# Varying a minibinder against a Flavobacterium recombinase domain-containing protein

The target is a recombinase domain-containing protein from Flavobacterium, possibly just one domain of it.

Target sequence: MINAALKKKIVTTLGKQYSGKIIEYLNKNGVYNQKGEPYSASSIQNIVGGRKNETVESHILNLLASEQKRLKLLKIKKSKIIKNK

Starting binder: GMKKELEELLKKAASIDEDEVYDYADEIKEVFLEEYSIEEIEEFEDNLEQKAREIMEKYGLSDDEDFDRVFNAANNGAMYALAEIDEEEEEQ

All structures and binding effects here are computed rather than measured, so they may be mistaken.

## Asp68Gly/Tyr80Ser

What happens when Asp68Gly/Tyr80Ser shrinks two side chains on the binder's fourth helix? Predicted binding is far weaker than for the starting design, and the model finds no reliable placement. Asp68 originally hydrogen-bonds to the target's Asn46, while Tyr80 rests against target Val11 and Lys16 and bonds to the Lys16 backbone. Glycine has no side chain and serine has little reach, so either loss could matter.

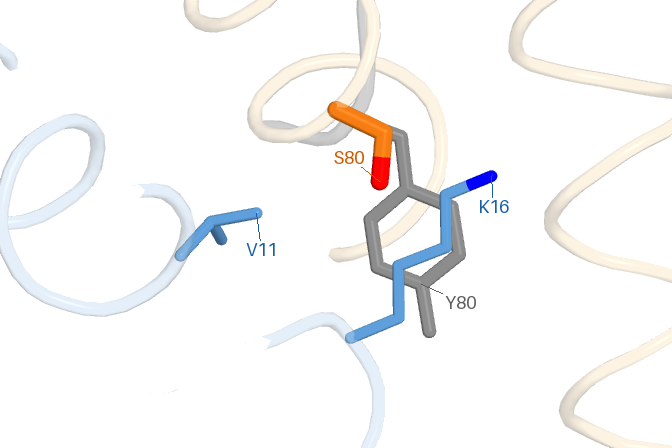
Tyr80Ser laid onto the earlier pose beside target Val11 and Lys16, with the old side chain gray, the new one orange and target residues blue. In every panel, a dashed line is a polar contact in that particular model; only those that persist from model to model count as bonds in the text.

## Glu45Asp/Asn75Asp

How does the binder fare with Glu45Asp/Asn75Asp? The calculation strongly disfavors it and leaves its position uncertain. Both original residues meet the target's Lys7, Glu45 through a salt bridge and Asn75 through a hydrogen bond. Aspartate might seem a natural partner for lysine, but it shortens the reach at 45 and may be costly to bury at 75, next to target Gly49.

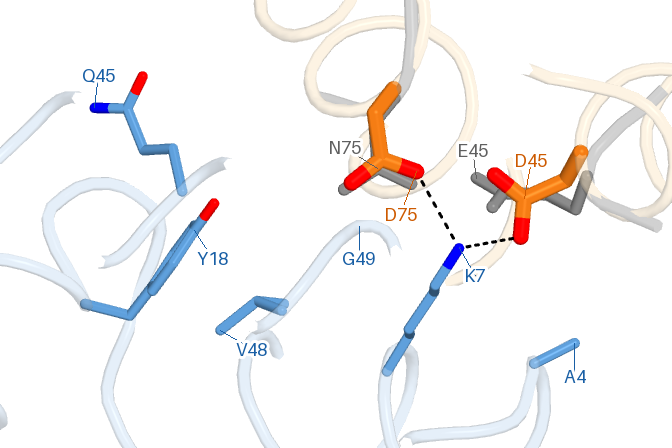
Asn75Asp and Glu45Asp, with target residues including Lys7, Val48 and Gly49.

## Glu45Tyr/Leu48Tyr

What do the two rings of Glu45Tyr/Leu48Tyr do on the third helix? This variant is much less likely to bind, by the model, and has no convincing docked arrangement. It gives up the salt bridge to target Lys7 and replaces the leucine lying against target Gly49. Glycine lets a neighboring helix come close, which may leave too little room for tyrosine.

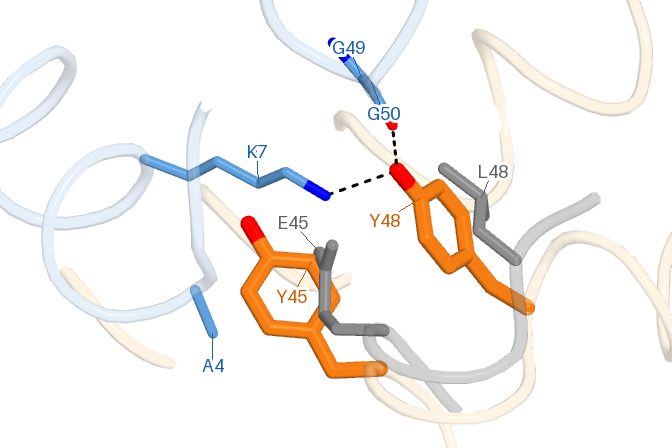
Leu48Tyr and Glu45Tyr near target Ala4, Lys7, Gly49 and Gly50.

## Asp68Asn/Leu82Arg

Where does Asp68Asn/Leu82Arg leave the design? Predicted affinity is lower. Asn68 only grazes target Ser42 and Asn46, losing the aspartate's hydrogen bond to Asn46. Arg82 leaves Lys8, the leucine's partner on the target, and bonds to the backbone of Ala4, while the binder's Glu90 picks up a salt bridge to Lys8. These gains apparently fail to cover the losses.

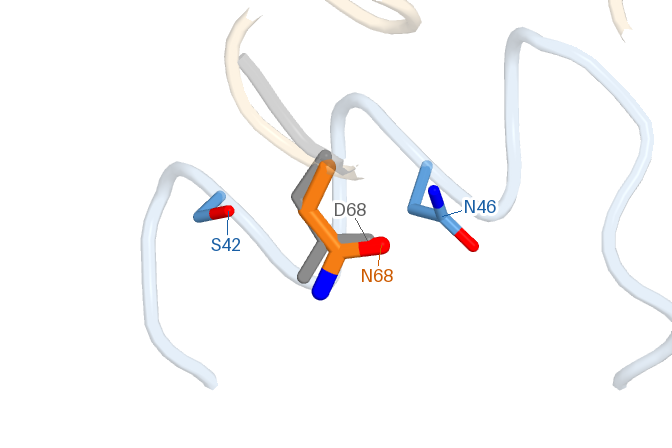
Asp68Asn beside target Ser42 and Asn46.

## Asp26Glu/Glu45Gln/Asn72Gln

What comes of Asp26Glu/Glu45Gln/Asn72Gln, three conservative substitutions? Predicted binding is stronger, and this variant becomes the running best.

The longer Glu26 keeps the salt bridge to target Lys16 and now also lies along that residue. Gln72 retains hydrogen bonds to the side chain and backbone of target Ser42, bonds to Asn46 itself instead of its backbone, and sits against Ser42 as well as the target's Gln45. The binder's own Gln45 gives up the Lys7 salt bridge and only brushes target Ala4 and Lys7, so that bridge is dispensable here. Extra reach at 26 and 72 plausibly improves the fit, though no substitution can be credited alone.

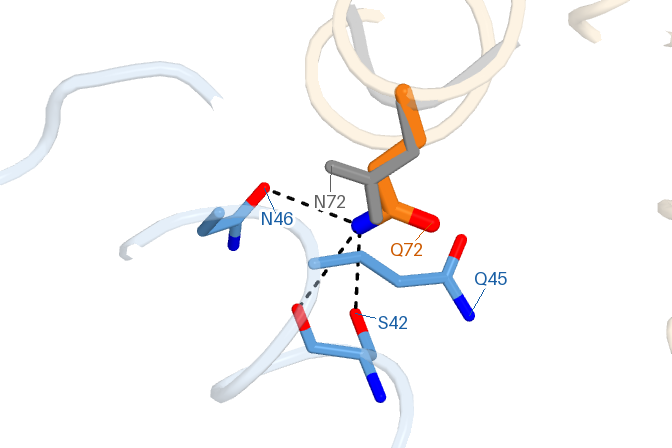
Asn72Gln among target Ser42, Gln45 and Asn46.

## Ile38Lys/Ala83Val

Does Ile38Lys/Ala83Val change the picture? It gives a better predicted binder, and both substitutions carry forward in the new running best. Ala83 touches only Val11 on the target, whereas the branched valine also reaches Lys8 and Thr12, covering more of that helix with nonpolar surface. Position 38 makes no lasting target contact before or after. Valine is the easier explanation, but an indirect effect of the lysine remains possible.

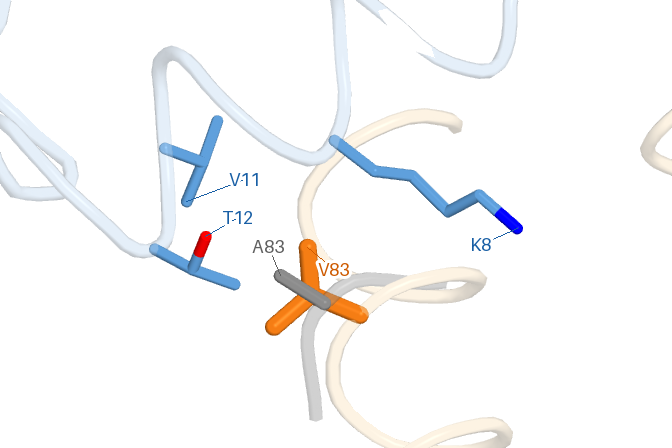
Ala83Val facing target Lys8, Val11 and Thr12.

## Val21His/Phe67Gln/Tyr80Glu

How does the more polar Val21His/Phe67Gln/Tyr80Glu compare? Predicted affinity falls far below the running best, with no dependable complex. Glutamate could in principle pair with target Lys16, but it lacks the ring and hydroxyl that Tyr80 uses there. Val21 hardly meets the target's Gln45 and Phe67 has no persistent target contact, so replacing them may instead disturb the binder's own fold.

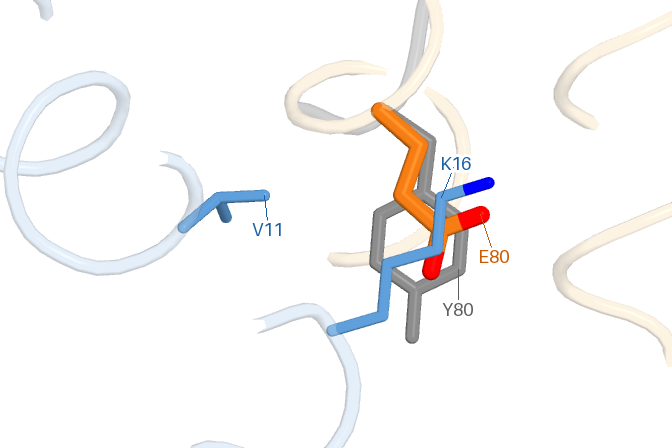
Tyr80Glu laid onto the earlier pose, near target Val11 and Lys16.

## Tyr22Ser/Leu82Lys

What is the effect of Tyr22Ser/Leu82Lys? The variant is a far poorer predicted binder that the model cannot place with confidence. Tyr22, on the second helix, covers the target's Lys16 and Gln17 loop and hydrogen-bonds to Ser19. Serine keeps a hydroxyl but probably cannot span that gap. Lys82, meanwhile, puts a positive charge where leucine meets target Lys8.

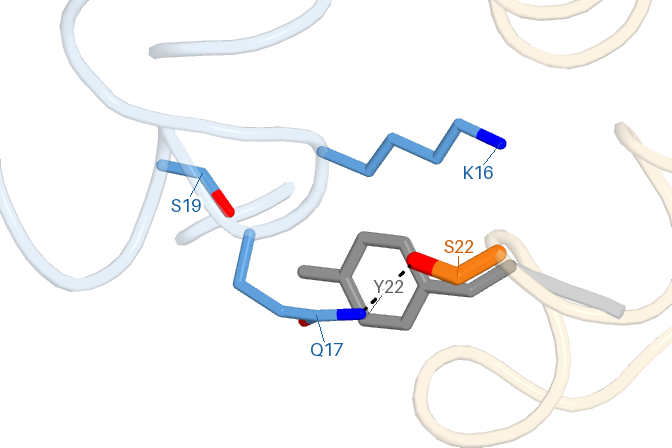
Tyr22Ser beside target Lys16, Gln17 and Ser19.

## Met79Glu/Tyr80Ala

What if two neighbors change together, as in Met79Glu/Tyr80Ala? Binding is predicted to be much weaker, and the orientation is unresolved. Met79 nestles among target Val11, Tyr18, Val48 and Lys7, a largely nonpolar hollow where a carboxylate would likely pay heavily for shedding water. Alanine at 80 also removes the side chain that holds target Lys16.

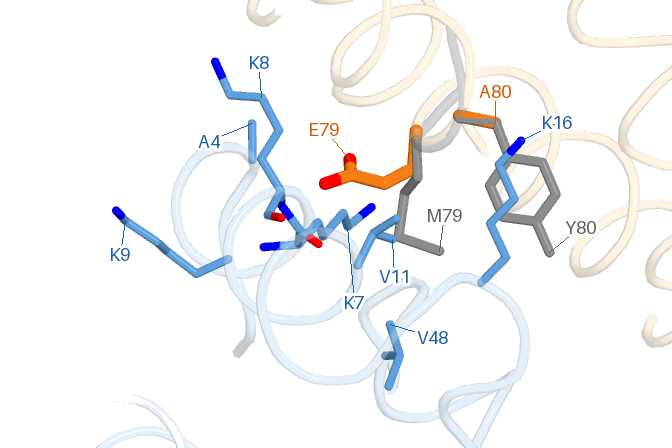
Met79Glu and Tyr80Ala laid onto the earlier pose, with target residues including Lys7, Val11, Lys16 and Val48.

## Gln72Thr/Met79Gln

And the uncharged pair Gln72Thr/Met79Gln? It is heavily disfavored by the calculation, which yields no trustworthy arrangement. Glutamine is about as long as methionine, yet brings a polar amide to the hollow by target Val11 and Val48. Threonine is probably too short to reproduce Gln72's bonds to target Ser42 and Asn46.

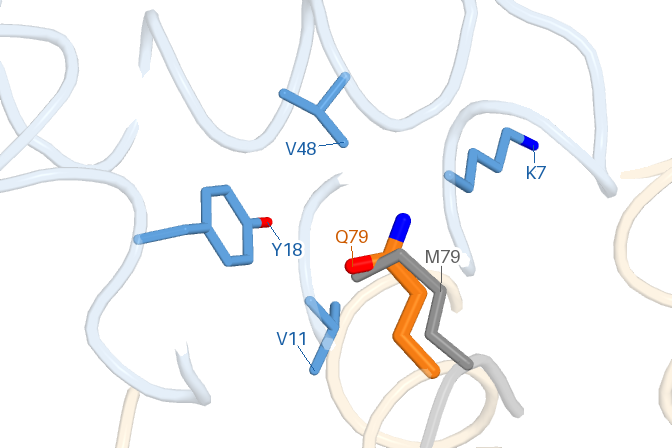
Met79Gln amid target Lys7, Val11, Tyr18 and Val48.

## Asn75Glu/Leu82Ala/Val83Ala

How does Asn75Glu/Leu82Ala/Val83Ala turn out? By the model, it is far less likely to bind and has no settled position. The alanines strip away surface that meets target Lys8, Val11 and Thr12. Glu75 places an acid where asparagine bonds to target Lys7 and touches Gly49. As with Asp75, a nearby lysine may not be enough to make that charge comfortable.

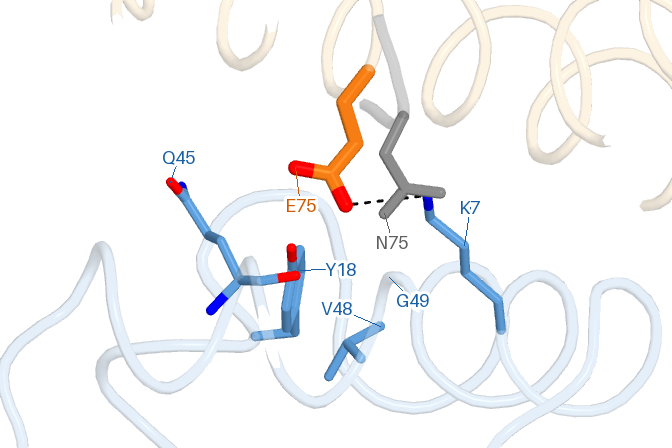
Asn75Glu with target Lys7, Tyr18, Gln45, Val48 and Gly49.

## Leu48Ile/Gln72Glu/Glu87Pro

What follows from Leu48Ile/Gln72Glu/Glu87Pro? Predicted affinity drops sharply, and the docking is uncertain. Glu72 has glutamine's shape but cannot donate a hydrogen bond to the backbone of target Ser42. Isoleucine changes the shape presented to target Gly49. Glu87 only skims target Thr12, but proline there could disrupt the binder's fourth helix.

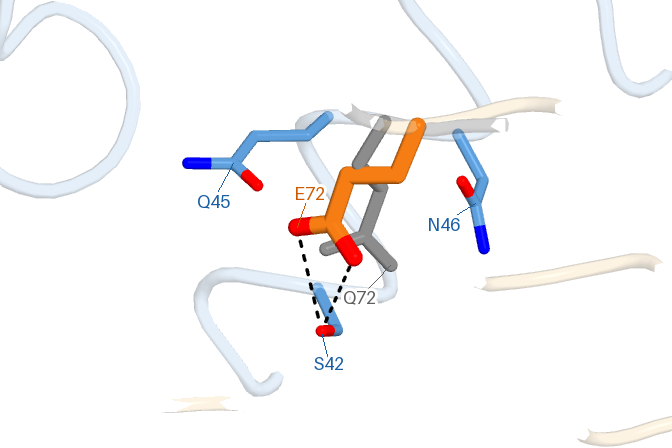
Gln72Glu near target Ser42, Gln45 and Asn46.

## Tyr22Arg/Asn75Thr/Glu87Ile

What does the model make of Tyr22Arg/Asn75Thr/Glu87Ile? It predicts much weaker binding and offers no firm pose. Arginine replaces a ring with a positive charge beside target Lys16, inviting repulsion. Threonine may fall short of Asn75's hydrogen bond to target Lys7. The slight contact between Glu87 and target Thr12 says little about the isoleucine's part.

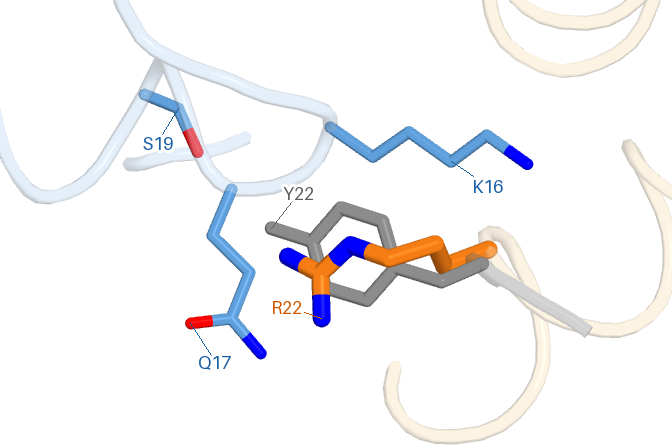
Tyr22Arg next to target Lys16, Gln17 and Ser19.

## Met79Ile/Tyr80Ala/Leu82Tyr

How does Met79Ile/Tyr80Ala/Leu82Tyr reshape things? The result is a much poorer predicted binder whose placement is doubtful. Isoleucine stays nonpolar, but its branched shape may not follow methionine in among target Val11, Tyr18 and Val48. Since the variant also loses Tyr80's hold on target Lys16 and adds bulk beside Lys8, it cannot tell us whether isoleucine alone would fit.

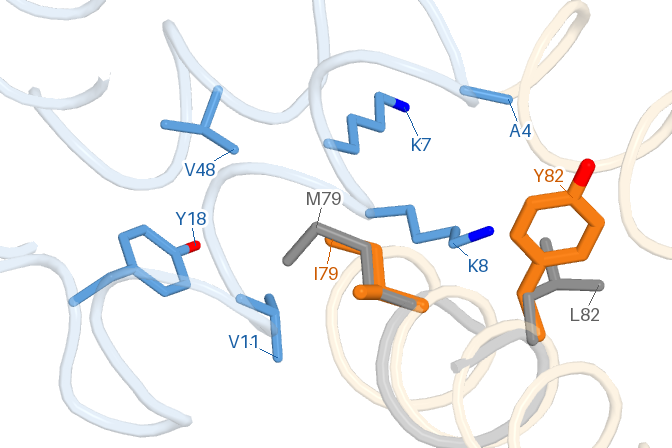
Met79Ile and Leu82Tyr, with target residues including Lys8, Val11, Tyr18 and Val48.

## Tyr22Trp/Asp46Glu

What does Tyr22Trp/Asp46Glu bring? The calculation favors it, making it the running best. Trp22 loses tyrosine's hydrogen bond to target Ser19 but lies against that residue, keeps Lys16 and Gln17, and extends to the target's Tyr18 and Gln45. Binder position 46 has no stable contact with either acid. Together with the serine and arginine variants, this suggests that broad aromatic coverage matters more at 22 than a hydrogen bond, although tryptophan is not tested alone.

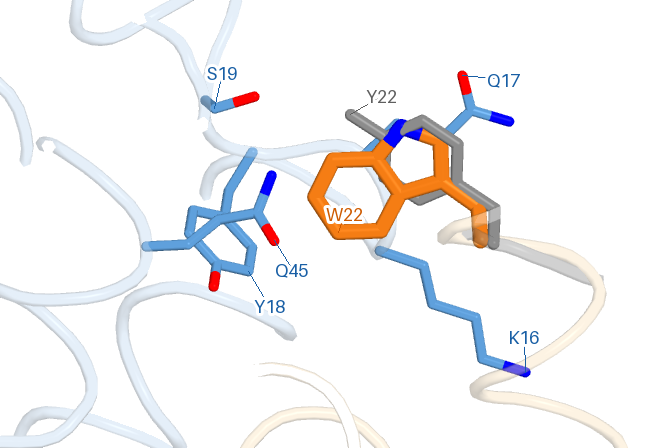
Tyr22Trp against target Lys16, Gln17, Tyr18, Ser19 and Gln45.

## Glu26Arg/Leu82Phe/Asp86Pro

Where does Glu26Arg/Leu82Phe/Asp86Pro stand? Its predicted affinity is far lower than that of the running best. Glu26 and Asp86 form salt bridges with target Lys16 and Lys8, respectively, and neither replacement keeps a steady contact. Phe82 does lean on Lys8, which leucine by now hardly reaches, and the binder's Gln45 shifts from target Lys7 to Ala4. The ring apparently cannot offset the lost charge pairs, and proline may also distort the helix.

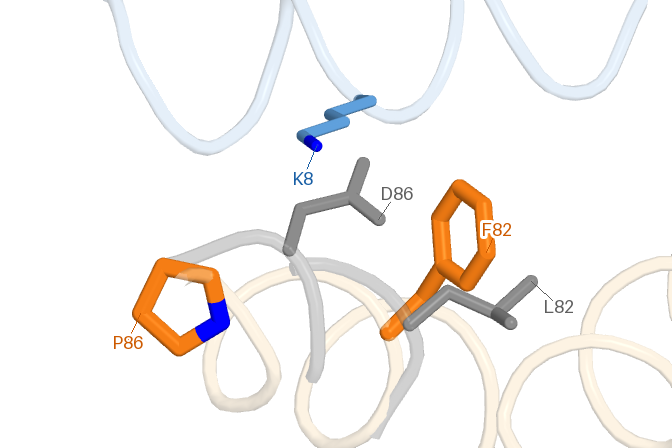
Leu82Phe and Asp86Pro around target Lys8.

## Val21Gln/Asn76Trp

What about Val21Gln/Asn76Trp? The model rates it much less likely to bind and cannot settle on a complex. Asn76 hydrogen-bonds to the target's Tyr18 and Gln45 in the middle of the interface, where tryptophan would probably break those bonds and crowd its neighbors. Val21 has only a glancing contact with that same Gln45, so its role is unclear.

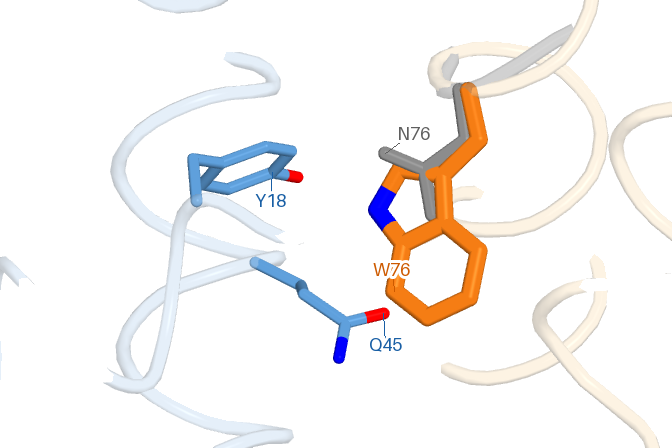
Asn76Trp laid onto the earlier pose, beside target Tyr18 and Gln45.

## Tyr80Met/Asp86Asn

How do the substitutions Tyr80Met/Asp86Asn compare with the running best? Predicted binding weakens greatly, leaving no credible pose. Methionine offers nonpolar surface but no hydroxyl for the backbone of target Lys16, and asparagine lacks the charge for a salt bridge to Lys8. Each removes a polar interaction with a target lysine, and either could be responsible.

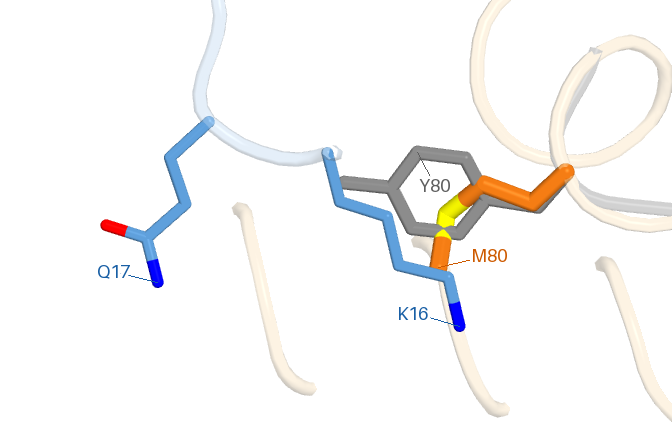
Tyr80Met laid onto the earlier pose, near target Lys16 and Gln17.

## Gln45Glu/Tyr80Trp/Asp86Glu

What results from Gln45Glu/Tyr80Trp/Asp86Glu? The calculation disfavors it by a wide margin, again without a reliable placement. On paper the changes are mild: Glu45 restores the starting acid near target Lys7, Glu86 keeps a charge for Lys8, and Trp80 remains aromatic. Tryptophan may be unable to reproduce tyrosine's bond to the target's Lys16 backbone, but the contacts do not settle the cause.

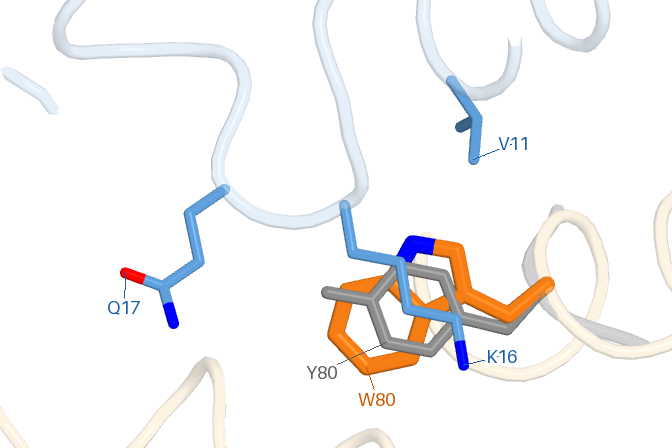
Tyr80Trp laid onto the earlier pose, with target Val11, Lys16 and Gln17.

## What this target wants from a binder

The best design overall carries Tyr22Trp/Asp26Glu/Ile38Lys/Glu45Gln/Asp46Glu/Asn72Gln/Ala83Val. It is a far better predicted binder than the start, with a confidently modelled interface.

Final binder: GMKKELEELLKKAASIDEDEVWDYAEEIKEVFLEEYSKEEIEEFQENLEQKAREIMEKYGLSDDEDFDRVFQAANNGAMYALVEIDEEEEEQ

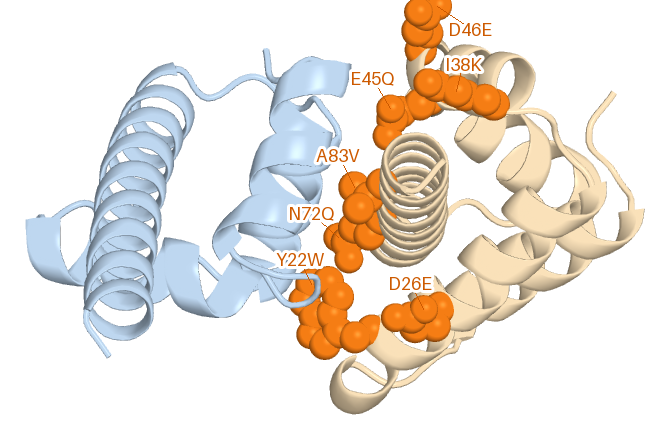
The whole final complex, with the target pale blue, the binder pale orange and side chains that differ from the start as orange spheres.

The predictions favor a fourth helix that pairs nonpolar packing with well-placed polar groups. Met79 fills the hollow by target Val11, Tyr18 and Val48, Val83 covers Lys8, Val11 and Thr12, and Phe71 and the third helix's Leu48 lie against Gly49. Neutral amides suit the center: Gln72 for target Ser42 and Asn46, Asn75 for Lys7, and Asn76 for Tyr18 and Gln45.

Around the target's Lys16, the favored residues are a broad aromatic at 22 and tyrosine at 80. Acids suit the rim, with Glu26 facing target Lys16, Asp86 facing Lys8, and Asp68 meeting Asn46 and Arg51.

The calculations argue against acids at 72, 75 and 79, bulky rings at 48 and 76, positive charge at 22, 26 and 82, proline in the fourth helix, and replacing Tyr80. Every variant combines substitutions, so these preferences are inferences about single positions, best supported where several replacements point the same way.